Substitutions at the interface of a nanobody and a helix-turn-helix protein

The starting design is a 116-residue nanobody that sits against helices and loops of its target, a helix-turn-helix domain-containing protein from Streptomycetaceae. All structures and binding outcomes here are computational estimates, and none has been measured.

Target sequence: MKAARQATVDEVLSSAEVCKQYPLFRNPQALAELRWRGTGPDYIKTHPGRSGRVYYRRSAIERWLDERTVSGGAAA

Starting nanobody sequence: QLQLVESGGGLVQAGGSMRLSCAASGSISDYIMGWHRQAPGKQRELVAEILHDGTKYDDSVKGRFTISRDNTKNTVYLQMNSLKVEDTAVYYCARFDPETDDYDYWGQGTQVTVSS

Predicted starting complex, target first:
């Protein structure tokens, strides 16, 4: 008997929460470096400057991983 | 509460050298650190950053300024060579806050004056 699948919630995660769920990001500073270089996942800045905070949608993290996924097929 | 204290500023003739220090009251080893400056009548500008494994400089100071750190002393340095009158400014040390993507922890600043 198979449970019905719940609708997917696209969580909004802090940098610390991203690092906990995705250990390839060593710490929040590693994410900040990616943002600074312009090579990281899309993010949300809630307000310009010091009053705003950075968050990520889970879907943005997953898309970034997908874009960087190399095909595992040999000699494809 | 992190405190940053800059020192080493003063008067220097154009073409001279000066080394600034920024002493932190706590560990900075895992943080992006930066030097900023503000000249009279101008907006504060980023001069140099030191990342986990690299550095970045404003184009106006490349080849003349070097940022470095000594994590055992919780200290960041700015070596300034070939100084120009236009380098005259108050220099600030700051710690990057990864939660806001902004420099939210600032020192009081140290004055650097370059005379011609």
């Amino acid at each position: 008997m198979k449970a019905a699948r719940q609708a997917t919630v696209d969580e909004v995660l802090s940098s610390a929460e991203v690092c906990k769920q995705y250990p390839l990001f060593r710490n929040p500073q590693a994410l900040a470096e990616l943002r600074w270089r312009g090579t990281g996942p899309d993010y949300i800045k809630t307000h310009p400057g010091r009053s705003g905070r950075v968050y990520y949608r889970r879907s943005a993290i997953e898309r970034w991983l997908d874009e960087r996924t190399v095909s595992g097929g040999a000699a494809a | 509460q992190l405190q940053l204290v800059e020192s080493g500023g003063g008067l220097v003739q154009a073409g001279g050298s000066m080394r600034l220090s920024c002493a932190a009251s706590g560990s900075i080893s895992d943080y992006i650190m930066g030097w900023h400056r503000q000249a009279p009548g101008k907006q504060r500008e980023l001069v140099a950053e030191i990342l986990h494994d690299g550095t970045k400089y404003d184009d106006s100071v490349k080849g003349r300024f070097t940022i470095s750190r000594d994590n055992t002393k919780n200290t960041v340095y700015l070596q300034m060579n070939s100084l120009k009158v236009e380098d005259t400014a108050v220099y600030y040390c700051a710690r990057f806050d990864p939660e806001t993507d902004d420099y939210d922890y600032w020192g009081q600043g140290t004055q650097v004056t370059v005379s011609s």

Numbering is sequential along each chain and follows no antibody scheme. In the binder's CDR1, Tyr31 rests on target Gln29. In CDR2, Glu49, Leu51 and Lys56 gather around target Trp36, while Asp53 pairs with target Arg37. The acidic CDR3 lies along a basic patch formed by the target's Arg35, Lys45, Arg50 and Arg53.

The first trial, Asp101→Tyr in CDR3, is predicted to weaken binding. The aspartate forms a salt bridge with target Arg35 and touches target Val54. A neutral tyrosine cannot keep that charge pairing, which may explain the loss, but its own placement is too uncertain to interpret.

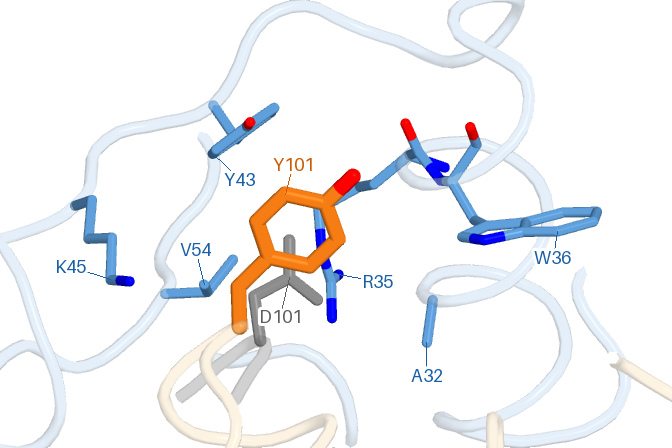
Asp101→Tyr, with the old side chain in gray, the new one in orange and target residues, including Arg35 and Val54, in blue. The close-ups each come from a single predicted structure, whose polar contacts are dashed; the discussion ignores those that don't recur across predictions.

Glu99→Pro, also in CDR3, leaves predicted binding about the same and is not kept. Proline gives up the salt bridge to target Arg53 but preserves the main-chain hydrogen bond to target Val54. Elsewhere, binder Asp53 loses its salt bridge, while new contacts from binder Pro98 and Asp101 may compensate.

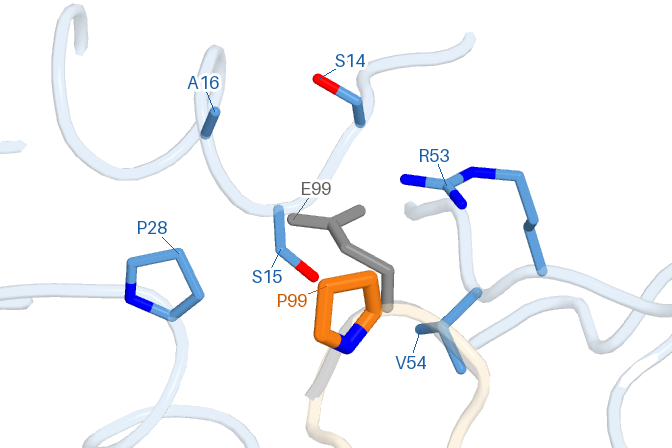
Glu99→Pro beside target Pro28, Arg53 and Val54.

The predicted effect of Thr100→Ser is neutral, so threonine stays. Removing the methyl group costs this CDR3 residue its packing against target Arg50 and Gly52, but the backbone hydrogen bond to target Lys45 survives. That packing seems to contribute little.

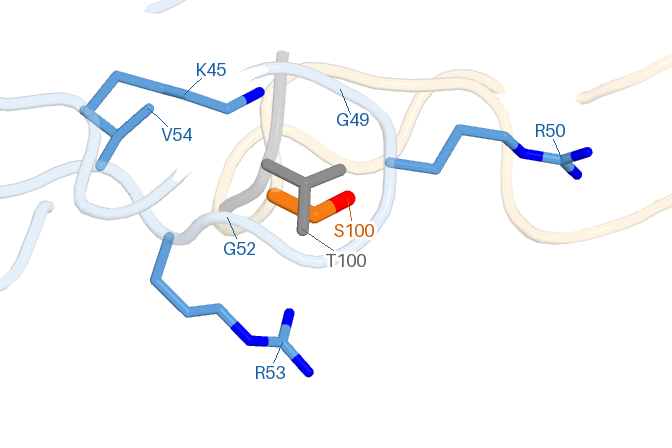
Thr100→Ser near target Lys45, Arg50 and Gly52.

In CDR2, His52→Glu makes no clear difference to predicted binding and is set aside. Histidine only grazes target Glu33. Glutamate gains a salt bridge to target Arg26 but brings its negative charge close to that of Glu33, so attraction and repulsion may cancel.

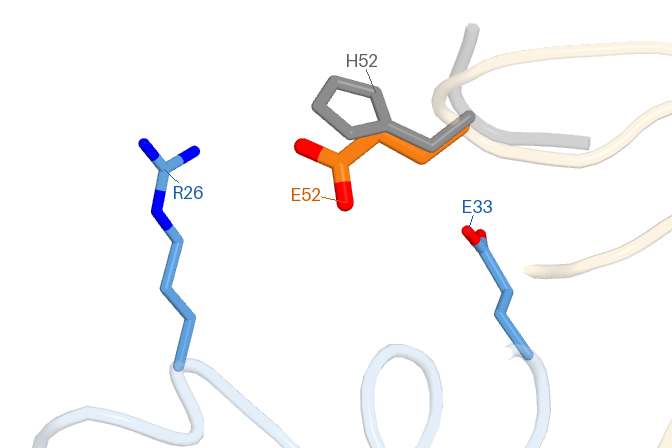
His52→Glu with target Arg26 and Glu33.

Glu99→Asp is predicted to strengthen binding and gives the best design so far. Aspartate retains both the salt bridge to target Arg53 and the main-chain bond to target Val54, while binder Thr100 loses contact with target Arg50. A shorter, less flexible side chain may be easier to hold in place, although the contacts alone do not explain the gain.

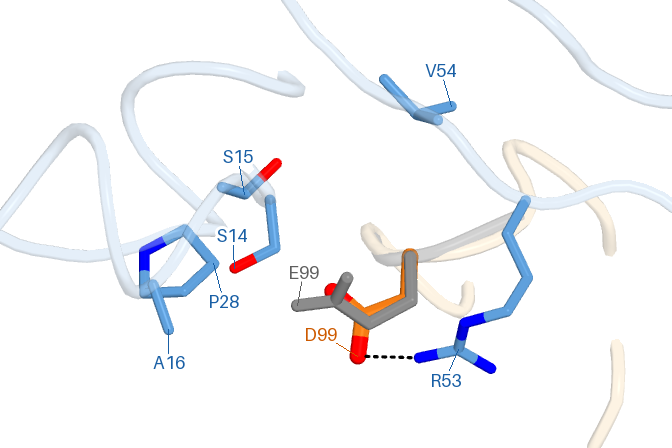
Glu99→Asp beside target Pro28, Arg53 and Val54.

With Asp102→Glu added, the design is predicted to bind more tightly, and the swap is carried forward. Aspartate touches target Arg50 and hydrogen-bonds to its backbone. Glutamate loses that bond and lies against both Gly49 and Arg50, suggesting that its extra length fits this target loop better.

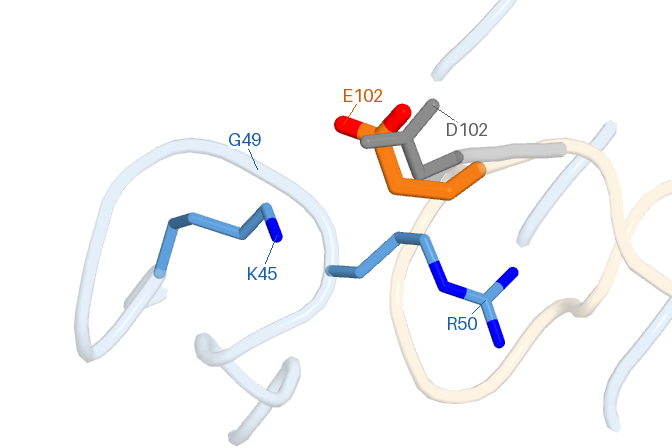
Asp102→Glu near target Lys45, Gly49 and Arg50.

Ile32→Tyr in CDR1 has a strongly negative predicted effect. Isoleucine nestles against Ala32 and Glu33 on a target helix and makes a backbone hydrogen bond to target Gln29. Tyrosine loses these contacts and merely brushes target Gln29 and Trp36, probably because its ring cannot fit the same space.

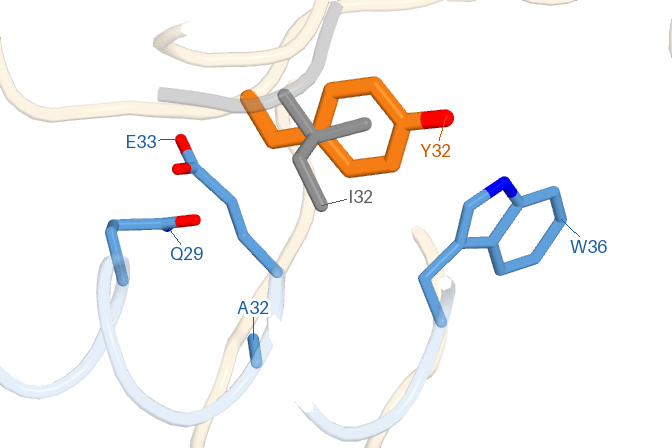
Ile32→Tyr with target Gln29, Ala32, Glu33 and Trp36.

Leu51→Ala in CDR2 is predicted to strengthen binding and joins the best design so far. Alanine contacts target Glu33 and Trp36 just as leucine does, and the differences appear elsewhere. Binder Asp30 gains a salt bridge to target Arg26 and contact with target Gln29, to which binder Tyr31 now hydrogen-bonds, while binder Ile32 and Phe96 give up some contacts. The smaller side chain may let CDR1 settle into a better position.

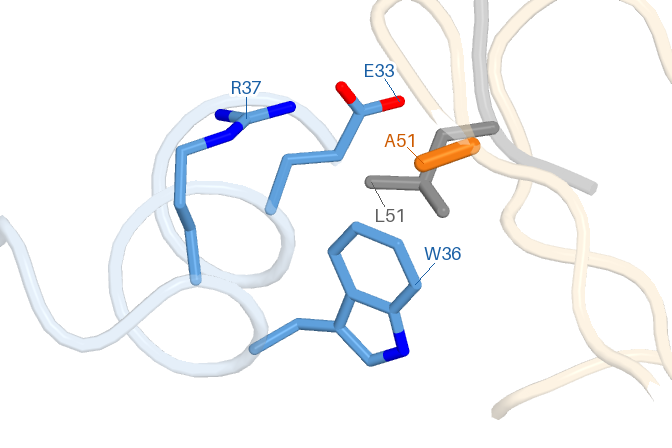
Leu51→Ala against target Glu33, Trp36 and Arg37.

At the same position, Ala51→Phe is predicted to weaken binding greatly, so alanine remains. The ring still meets target Glu33 and Trp36, but CDR1 returns partly to its earlier arrangement: Asp30 loses its packing and Tyr31 its hydrogen bond with target Gln29. This supports the idea that bulk here disturbs the neighboring loop.

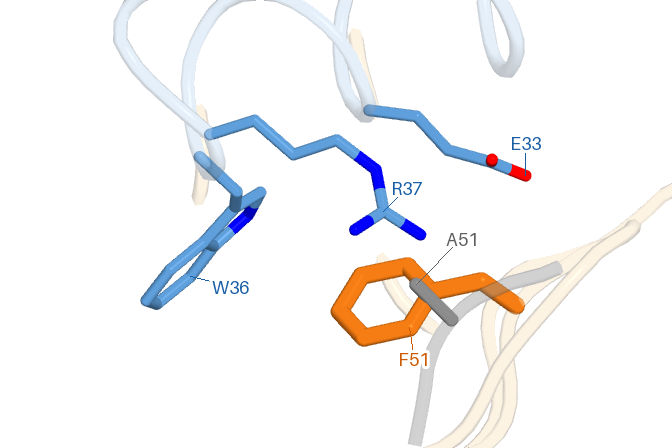
Ala51→Phe against target Glu33, Trp36 and Arg37.

The Ile32→Arg variant is predicted to bind more weakly. In the best design so far, isoleucine lies against target Glu33 and Trp36. Arginine keeps the Trp36 contact and hydrogen-bonds to the backbone of target Ala32, but it leaves Glu33 and forms no salt bridge there. CDR1 also loses contacts with target Gln29, so a compact hydrophobic residue appears better suited.

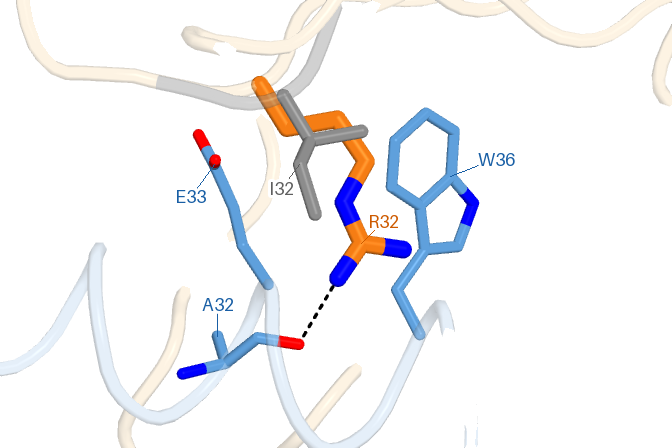
Ile32→Arg with target Ala32, Glu33 and Trp36.

Asp30→Glu leaves predicted binding essentially unchanged and is not adopted. The longer CDR1 side chain loses the salt bridge to target Arg26 while keeping its hydrogen bond to target Asn27 and its contact with target Gln29. The bridge itself therefore seems dispensable.

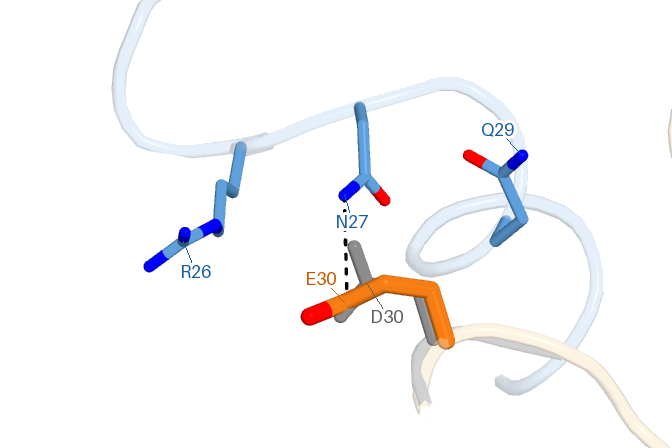
Asp30→Glu near target Arg26, Asn27 and Gln29.

For Ala51→Arg, the predicted effect is large and negative. Arginine touches target Glu33 and Trp36, as alanine does, without pairing with the glutamate's charge. As with phenylalanine, CDR1 loses contacts with target Gln29 and Trp36, which points to size as the shared problem.

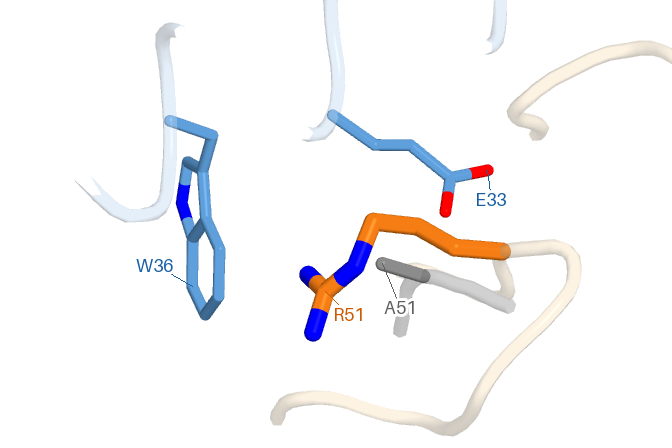
Ala51→Arg against target Glu33 and Trp36.

Tyr31→Trp in CDR1 is predicted to bind about as well as the best design so far, which keeps its tyrosine. Tryptophan still rests on target Gln29 but no longer hydrogen-bonds to it. Either aromatic ring seems able to cover this spot.

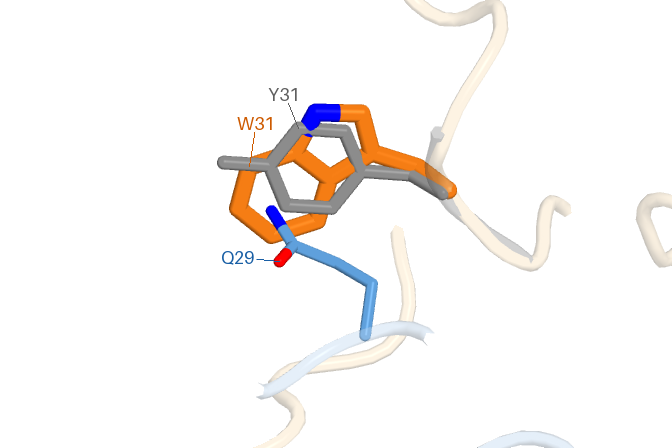
Tyr31→Trp beside target Gln29.

Thr55→Ser has no appreciable predicted effect and is not retained. Both side chains sit at the fringe of the CDR2 interface, only just reaching target Trp36, so the methyl group probably has little to offer.

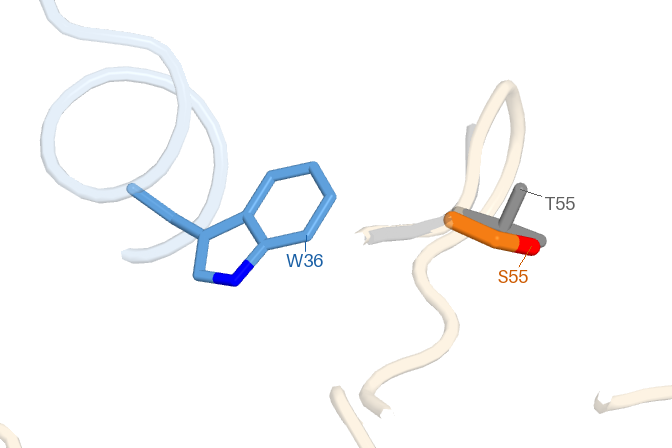
Thr55→Ser near target Trp36.

Glu49→Ala in CDR2 is predicted to weaken binding sharply. Alanine still touches target Trp36 but cannot accept the hydrogen bond that glutamate takes from it. Binder Asp30 and Tyr31 also lose interactions with target Arg26 and Gln29, suggesting that the glutamate helps position the wider interface.

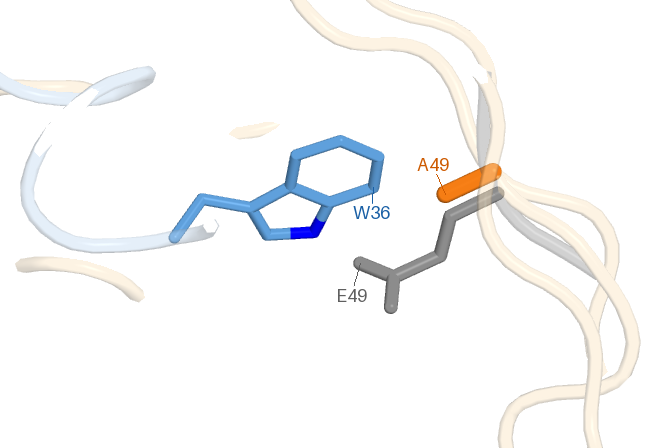
Glu49→Ala beside target Trp36.

Asp101→Tyr, now made on the best design so far, has a strongly negative predicted effect. Tyrosine lies against target Arg35 and Trp36 and hydrogen-bonds to their backbone, and binder Glu102 and Asp104 gain salt bridges to target Lys45 and Arg50, respectively. These additions apparently cannot replace the aspartate's charge pairing with Arg35.

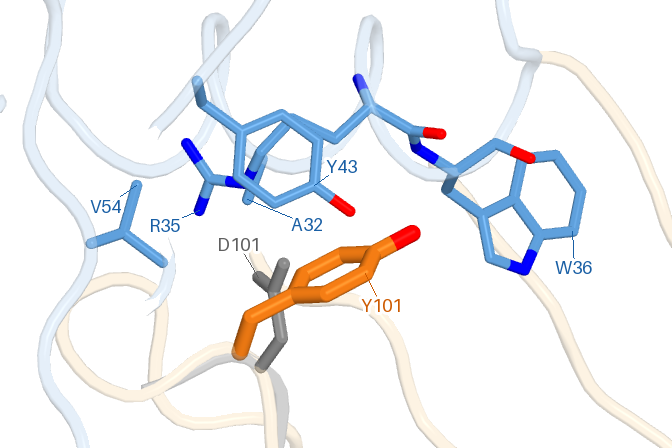
Asp101→Tyr among target Arg35, Trp36, Tyr43 and Val54.

With Thr55→Arg, predicted binding hardly moves, and threonine is kept. Despite its length and charge, arginine makes the same glancing contact with target Trp36, consistent with a tolerant position at the edge of the interface.

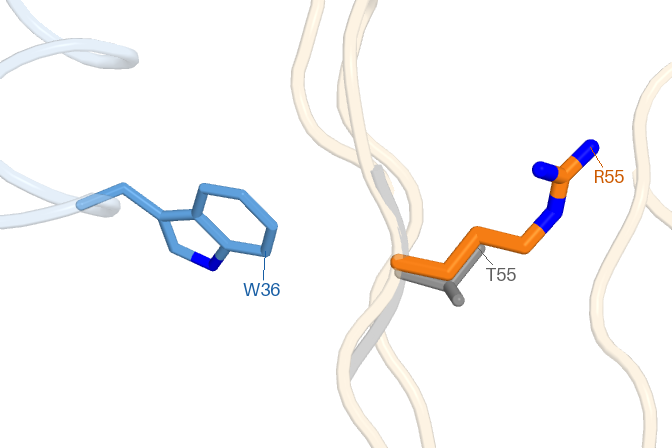
Thr55→Arg near target Trp36.

The best design overall carries Leu51→Ala/Glu99→Asp/Asp102→Glu and is predicted to bind far more tightly than the starting design, with a confidently modelled interface.

Final nanobody sequence: QLQLVESGGGLVQAGGSMRLSCAASGSISDYIMGWHRQAPGKQRELVAEIAHDGTKYDDSVKGRFTISRDNTKNTVYLQMNSLKVEDTAVYYCARFDPDTDEYDYWGQGTQVTVSS

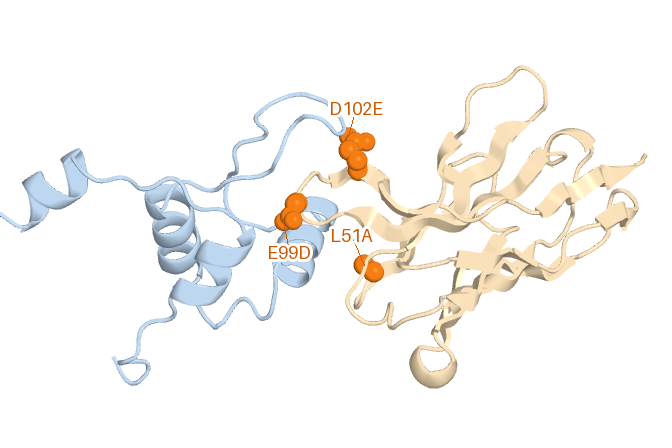
The final complex, with the target in pale blue, the binder in pale orange and the side chains of Ala51, Asp99 and Glu102 as orange spheres.

The predictions favor a binder that fits closely against the target's helical surface from Gln29 to Trp36 and presents acidic side chains to the basic patch beside it. Binder Glu49, hydrogen-bonded to target Trp36, and binder Asp101, paired with target Arg35, appear to anchor the interface. Against target Glu33 and Trp36, the preferred residues are a compact hydrophobic isoleucine at binder position 32 and a small alanine at 51. In CDR3 the length of the acid matters, with aspartate favored at 99 and glutamate at 102.

Binder positions 30, 31, 52, 55 and 100 tolerate the swaps tried without benefiting from them. The predictions disfavor bulky side chains at 51, tyrosine or arginine at 32, and loss of the carboxylate at 49 or 101, even where a replacement brings new contacts.